# Mutating a nanobody against a Weiservirinae HNH endonuclease

Target, an HNH endonuclease from Weiservirinae: MARRNLAAEQRNRLIHEAIIEHRAGGRCECDGLCGKQHDAGRCPNKQGHEALDGRRLVVSLMVLQLDEHQGEVDTNLAALCQGCVSRRRARMAALAAEADERRSVEAQHEPLFELTP

Starting nanobody, numbered sequentially along the chain: EVQLVESGGGLVQPGRSLTLSCAASGFTISDNYLGWYRQAPGKQRELVAAIIDDFTIYADSVKGRFTISRDNAKNSIYLQMNSLRPEDTALYYCARSISQGNFFIYVWGQGTQVTVSS

A model of the two together, with the target as the first chain:
Amino acid sequence: MARRNLAAEQRNRLIHEAIIEHRAGGRCECDGLCGKQHDAGRCPNKQGHEALDGRRLVVSLMVLQLDEHQGEVDTNLAALCQGCVSRRRARMAALAAEADERRSVEAQHEPLFELTP
Amino acid sequence: EVQLVESGGGLVQPGRSLTLSCAASGFTISDNYLGWYRQAPGKQRELVAAIIDDFTIYADSVKGRFTISRDNAKNSIYLQMNSLRPEDTALYYCARSISQGNFFIYVWGQGTQVTVSS
């Protein structure tokens, strides 16, 4: 059912190449996005090299959308290594679960009347 | 014949502005992926700004100071460079990427020198 769109596929590949290879210089762009405090303020992992964060794998950068409520603009896209992607996703899931729990507790204690000005 | 001709470079003081132009011939820029790159002596060529259809991308070092734009009627792209710093000194290239199967081939202009010095 889905249509193949070669122009859109090529556009996306160019955007990812420009971000990964040219903007990021082949290096993970995490500056704390994953929750980990990187030694020099930015993750040292480089595309195609062994990870330097204790993971025994070859780094493969992924372009990740940071805020789901913003569009695909360059400030909302980051080239991240597997470790930083994994840590960020776990952190975001934990924050979402915590927010849901707070909303449930707050609904039980919502005031029955409004304050007057 | 596909050509990219950069112009507008020069020597300027820090904090000043320049506009670079890239005139394209032999192809229509409206259907293409174009960008500005720069290379300082002893360094690798790096992205400054690119326009890919309606998507723009900037190097972190130039965000908020540089603006890429496209004028399809003049078949040209531009780079407005504000608040120039000495570290912006480089040879600036206009480039077109062309898809060839699973690869991209870059066609480069000859470059225009920007020197920022007091």

All structures and binding changes described here were computed, and none was confirmed by measurement.

## F55Y

With F55Y, the nanobody was predicted to bind far less strongly than the starting design. Its Phe55, in CDR2, had nestled against the target's Ile15, Glu72, Val73, Asp74 and Leu77. Tyrosine adds only a hydroxyl, which may be hard to accommodate in this partly greasy site, but the mutant could not be placed reliably. The starting design remained the incumbent.

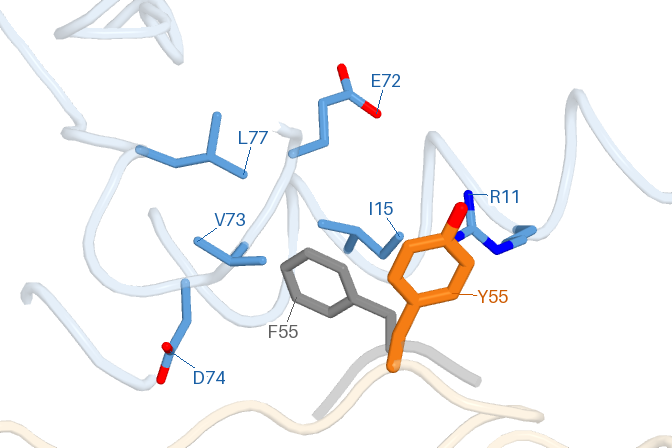
F55Y overlaid on the earlier pose, with the old side chain gray, the new one orange and target residues, including Ile15, Val73 and Leu77, blue. Only one of the repeated predictions is pictured each time, with dashes for its possible hydrogen bonds; the description keeps to bonds found in a majority of the models.

## I52F

In the model, I52F appeared to leave the nanobody far worse at binding. The binder's Ile52, also in CDR2, had rested on Leu14 and Ile15 of a target helix. No trustworthy pose emerged with phenylalanine. Its ring is still hydrophobic, but may have been too bulky.

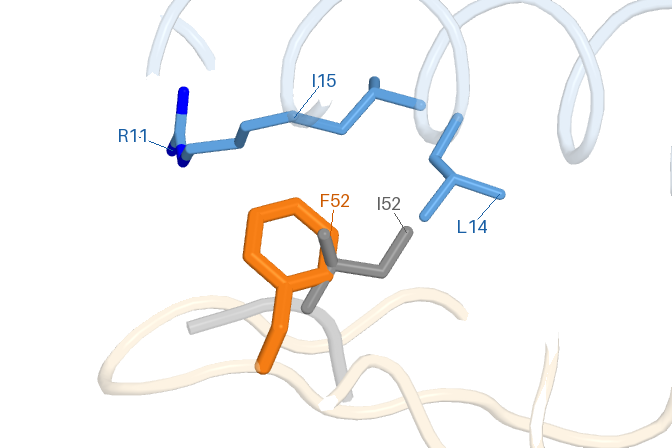
I52F overlaid on the earlier pose, beside target Arg11, Leu14 and Ile15.

## I52D + T56H + A59Q

I52D + T56H + A59Q: a far worse predicted binder. The complex was too uncertain to interpret. Among these CDR2 residues, Thr56 had only grazed target Asp74, and Ala59 had made no consistent contact. Putting a charge at position 52, against the target's Leu14 and Ile15, was a plausible cause, though no mutation was isolated.

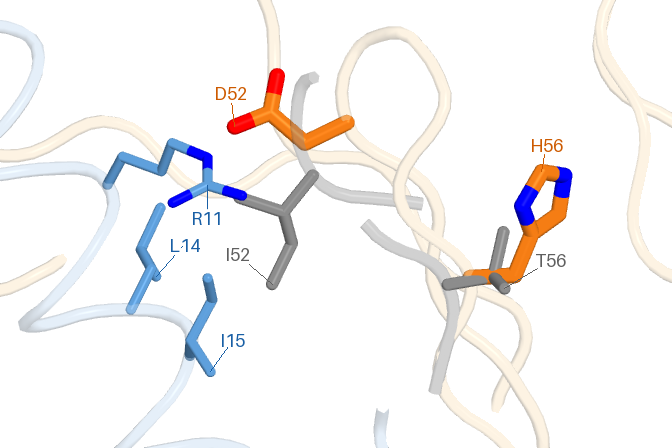
I52D and T56H overlaid on the earlier pose, with target Arg11, Leu14 and Ile15.

## F104I

Compared with the incumbent, the mutant carrying F104I showed a gain in predicted affinity. In CDR3, Phe104 had leaned on target Arg13, Leu14 and Glu17. Isoleucine kept the latter two contacts, and the binder's Ser99 now reached Leu14 as well. The smaller, branched side chain may have let the loop settle more comfortably against the helix. This mutant became the incumbent.

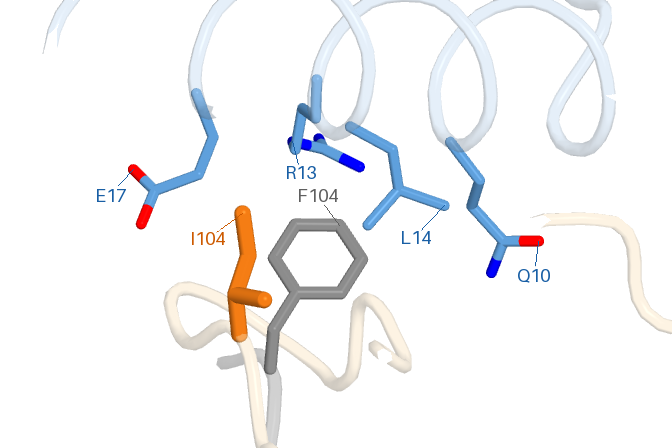
F104I with target Gln10, Arg13, Leu14 and Glu17.

## D53E

Once D53E was made, the modelled interaction stayed about as strong as the incumbent's. Both aspartate and glutamate at this CDR2 position lay against target Arg11 and formed a salt bridge with it. The long, flexible arginine could apparently meet either acid. The mutation was not kept.

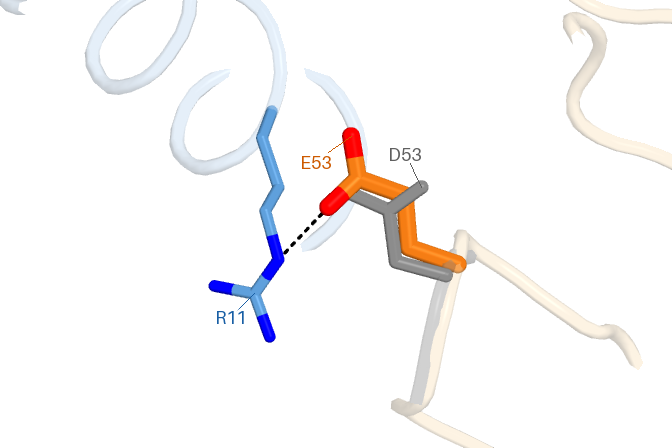
D53E beside target Arg11.

## I57F

Relative to the incumbent, I57F was predicted to reduce affinity sharply. Ile57 of CDR2 had spanned the target's helical Ala18, Ile19 and Arg23 and its loop residue Asp74. A rigid ring may not fit between helix and loop, although the mutant gave no dependable structure in which to check.

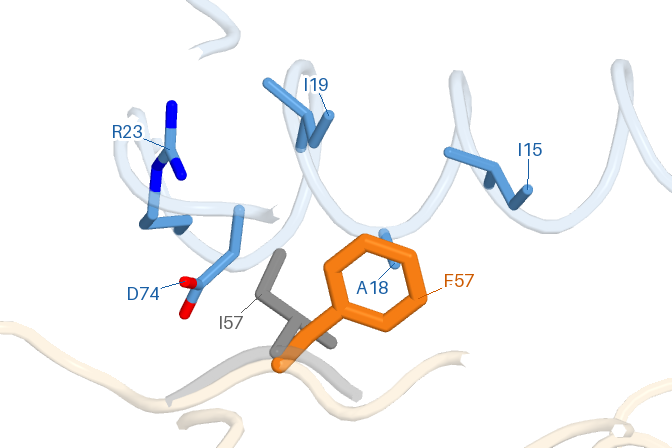
I57F overlaid on the earlier pose, near target Ala18, Ile19, Arg23 and Asp74.

## F55I

Given F55I, the nanobody was expected to bind far less strongly. The binder's Phe55 had reached from target Ile15 across to Val73 and Leu77, while the mutant's placement was uncertain. Hydrophobicity alone seemed insufficient: isoleucine is shorter and branches near the backbone, making it a poor copy of a flat ring.

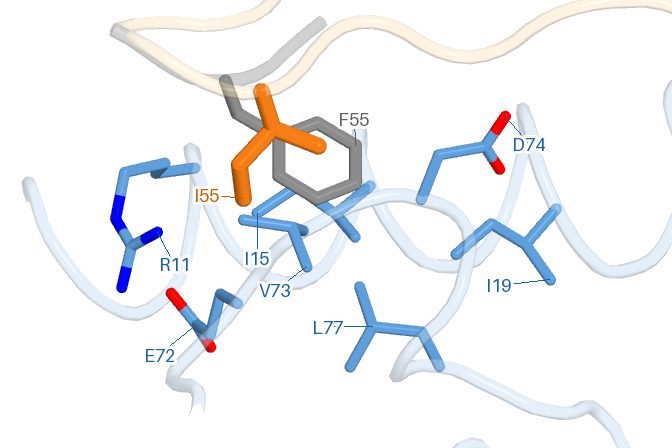
F55I among target residues including Ile15, Val73 and Leu77.

## F55L + G101L + I104L

In the model, F55L + G101L + I104L left the nanobody worse at binding. Its Leu55 kept most of the ring's contacts but lost target Asp74. In CDR3, Gly101 had brushed target Arg13, whereas Leu101 found no lasting partner. The binder's Leu104 added Arg13 to its contacts with target Leu14 and Glu17, while its Ser99 lost Leu14. The individual effects could not be separated.

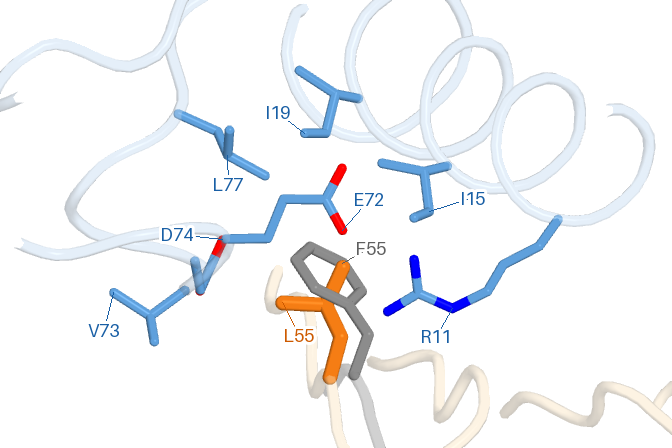
F55L with target Ile15, Glu72, Val73, Asp74 and Leu77.

## F55E

F55E: a far worse binder, by prediction. No convincing pose was found. The mutation replaced the CDR2 ring with a negative charge at a site lined by the target's hydrophobic Ile15, Val73 and Leu77 and acidic Glu72 and Asp74. Both charge burial and repulsion could have counted against it.

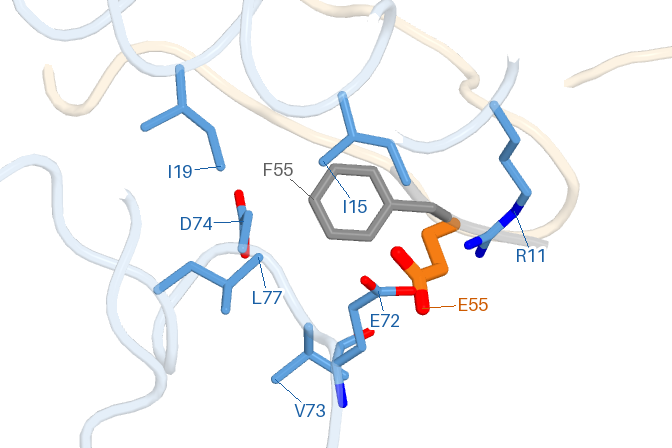
F55E overlaid on the earlier pose, near target Ile15, Glu72 and Asp74.

## F55M

Against the incumbent, the mutant carrying F55M showed a loss of computed affinity. Methionine held on to target Ile15, Val73 and Leu77 but gave up Glu72 and Asp74. Elsewhere, the binder's Ile57 gained target Ile15, and its Asp54 lost a salt bridge to target Arg11. A flexible hydrophobic chain seemed to replace only part of the ring's surface.

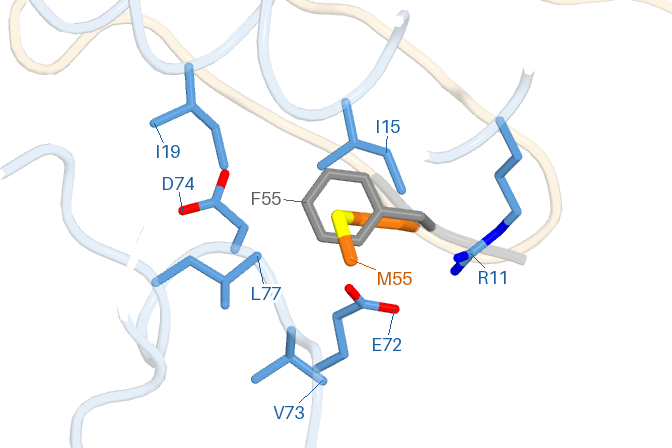
F55M with target Arg11, Ile15, Val73 and Leu77.

## S97A

With S97A in place, predicted binding was roughly preserved. Serine and alanine at this CDR3 position both made only glancing contact with target Leu14, suggesting that the hydroxyl contributed little. The binder's Ile52 also traded target Leu14 for Arg11. The incumbent still carried F104I alone.

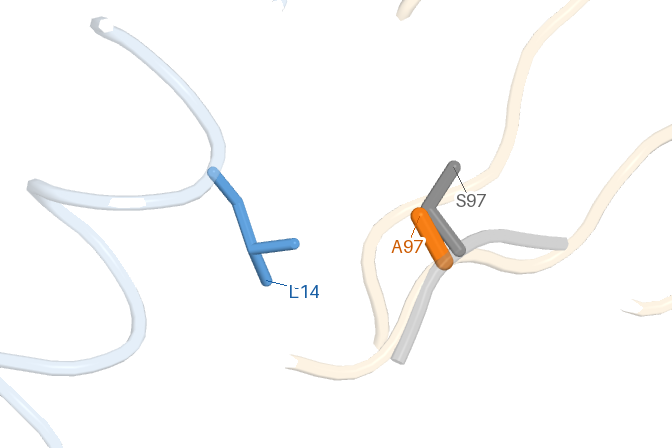
S97A beside target Leu14.

## I52L + D53E + S97G

I52L + D53E + S97G was predicted to enhance affinity over the incumbent. The binder's Leu52 retained target Leu14 and Ile15 and added Arg11. Its Glu53 kept the salt bridge to that arginine but no longer nestled against it. Gly97, like the serine before it, only skimmed target Leu14, and the binder's Phe55 lost target Glu72.

Leucine's different branching may have improved the fit, especially as D53E alone had made little difference. However, neither I52L nor S97G was tested singly, so the credit belonged to the combination. All three mutations were carried forward.

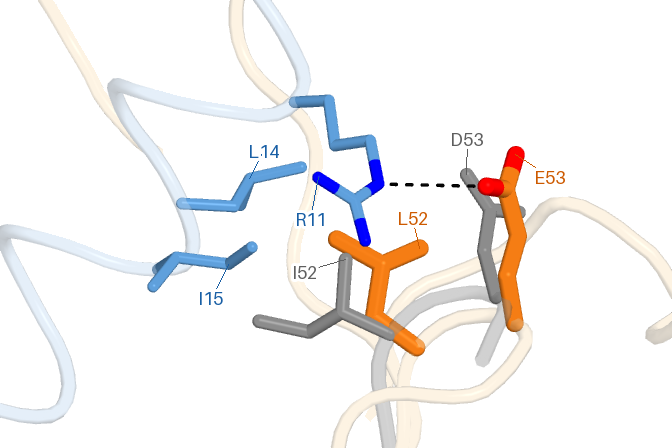
I52L and D53E with target Arg11, Leu14 and Ile15.

## F55L

With F55L alone added, the new incumbent was predicted to bind less strongly. Leucine retained target Ile15, Val73 and Leu77 but lost Ile19 and Asp74. The effect spread along CDR2: Leu52 lost target Leu14, and Ile57 lost target Ala18 and Asp74. The ring may therefore have helped seat its neighbours too.

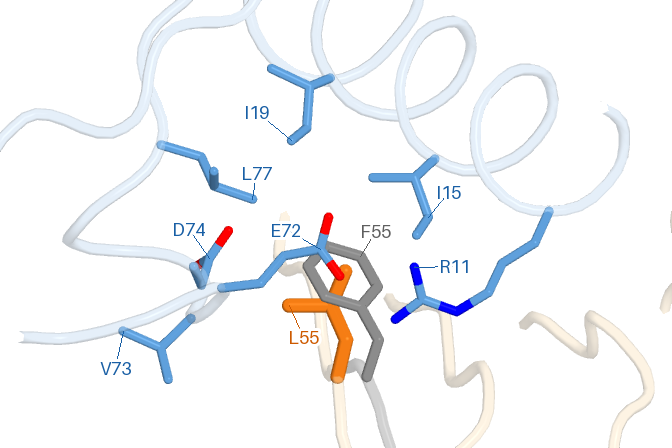
F55L with target Ile15, Ile19, Val73, Asp74 and Leu77.

## T56A

In the model, T56A appeared to make the nanobody far worse at binding. Threonine and alanine at this CDR2 position both scarcely reached target Asp74, and the binder's Phe55 even regained target Glu72. The contacts did not explain the loss.

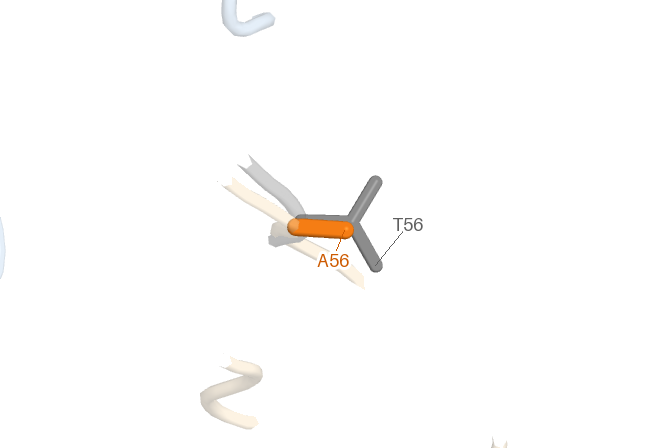
T56A, with no target residue near enough to be drawn.

## F55I + Y58E + G101P

F55I + Y58E + G101P: a far weaker predicted binder. The mutant could not be positioned with confidence. In the incumbent, Tyr58 of CDR2 and Gly101 of CDR3 had made backbone hydrogen bonds to target Asp74 and Arg13, respectively. Glutamate might repel that aspartate, and proline constrains the backbone, but F55I had already been very costly alone and may have sufficed.

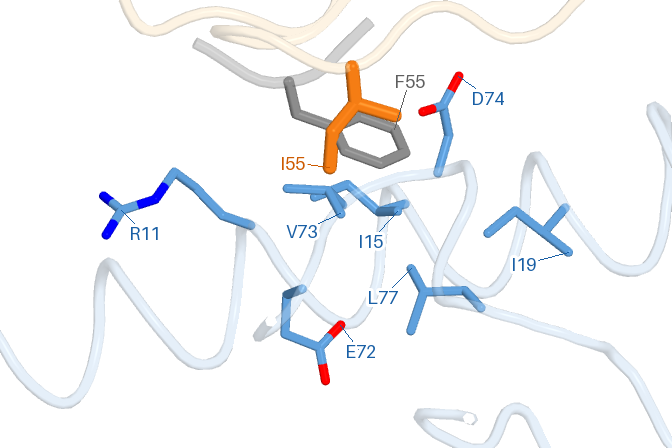
F55I with target Ile15, Ile19, Val73, Asp74 and Leu77.

## S99V

In comparison to the incumbent, the S99V mutant gained predicted affinity. Ser99 of CDR3 had touched target Gln10 and Leu14 and hydrogen-bonded to Arg13. Valine gave up that bond and fitted against all three, probably because its methyl groups suited the leucine and the nonpolar stems of the other two.

Elsewhere, the binder's Asn102 gained a backbone hydrogen bond to target Arg13, while its Ile104 lost contact with that arginine. Target His22 gained a hydrogen bond with the binder's Tyr37 and a contact with its Tyr106. S99V joined the incumbent.

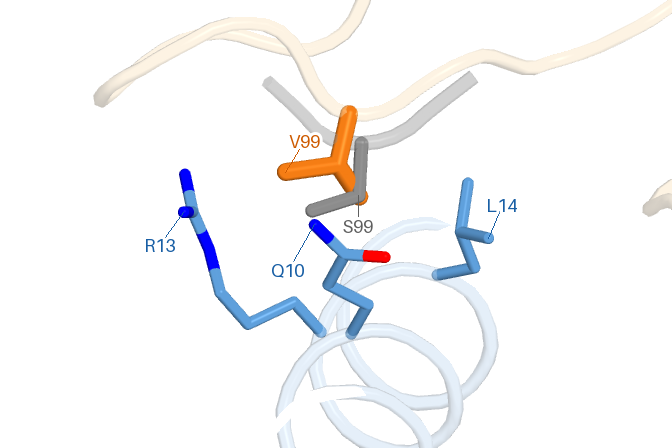
S99V with target Gln10, Arg13 and Leu14.

## I57L

After I57L, the computed interaction remained about as strong as the incumbent's. Leucine met the same target residues as isoleucine: Ala18, Ile19, Arg23 and Asp74. This CDR2 position seemed to tolerate different branching more readily than the bulk of phenylalanine. The incumbent kept Ile57.

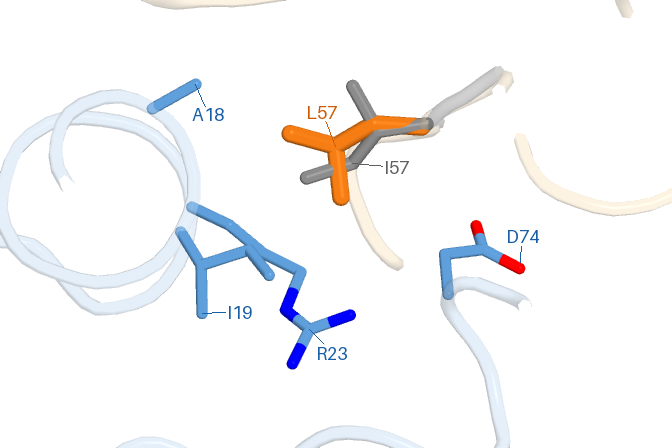
I57L with target Ala18, Ile19, Arg23 and Asp74.

## L52V + E53D + F55L

Compared with the incumbent, L52V + E53D + F55L was predicted to reduce affinity. In CDR2, the shorter Val52 lost target Leu14, Asp53 kept the salt bridge to target Arg11, and Leu55 again lost target Asp74. The binder's Ile57 also let go of target Ala18 and Asp74, and its Tyr37 lost the hydrogen bond to target His22. Because F55L was unfavorable alone, the cost of the other mutations remained unclear. None was kept.

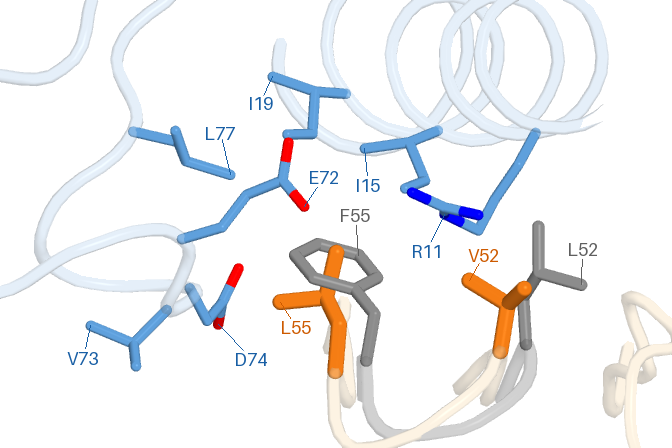
F55L and L52V with target Arg11, Ile15, Val73, Asp74 and Leu77.

## The final design: I52L + D53E + S97G + S99V + F104I

The best design overall: EVQLVESGGGLVQPGRSLTLSCAASGFTISDNYLGWYRQAPGKQRELVAAILEDFTIYADSVKGRFTISRDNAKNSIYLQMNSLRPEDTALYYCARGIVQGNFIIYVWGQGTQVTVSS

It was predicted to bind far better than the starting nanobody, with moderate confidence in the modelled interface.

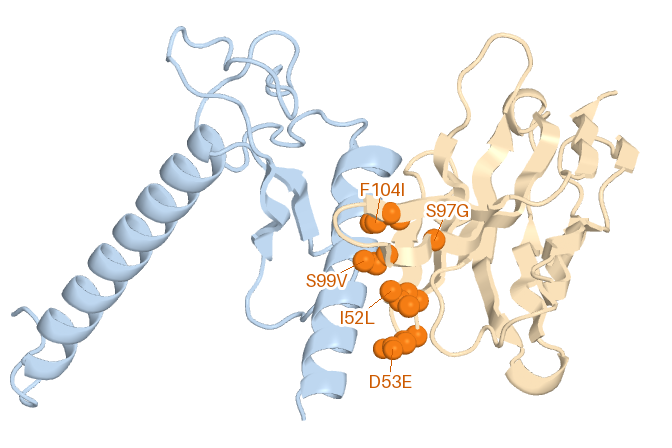
The final complex, with the target pale blue, the binder pale orange and side chains that differ from the start as orange spheres.

## What this target wants from a binder

The predictions favored closely fitted hydrophobic side chains along the target's helix from Gln10 to Arg23, with CDR2 also reaching the loop around target Asp74. Binder position 55 wanted phenylalanine: leucine and methionine fared worse, and tyrosine, isoleucine and glutamate far worse. Positions 52 and 57 suited leucine or isoleucine, and phenylalanine was one to avoid at both. Either acid at position 53 could pair with target Arg11.

In CDR3, the predictions favored compact, branched hydrophobic residues around target Leu14, with valine at 99 and isoleucine at 104. Polar contacts completed the modelled interface: backbone hydrogen bonds linked the binder's Tyr58 to target Asp74 and its Gly101 and Asn102 to target Arg13, while framework Tyr37 bonded to target His22.

The predictions also favored keeping the binder's Thr56. It hardly met the target, yet replacing it with alanine was very costly, so sparse contact was no guarantee that a residue was free to change.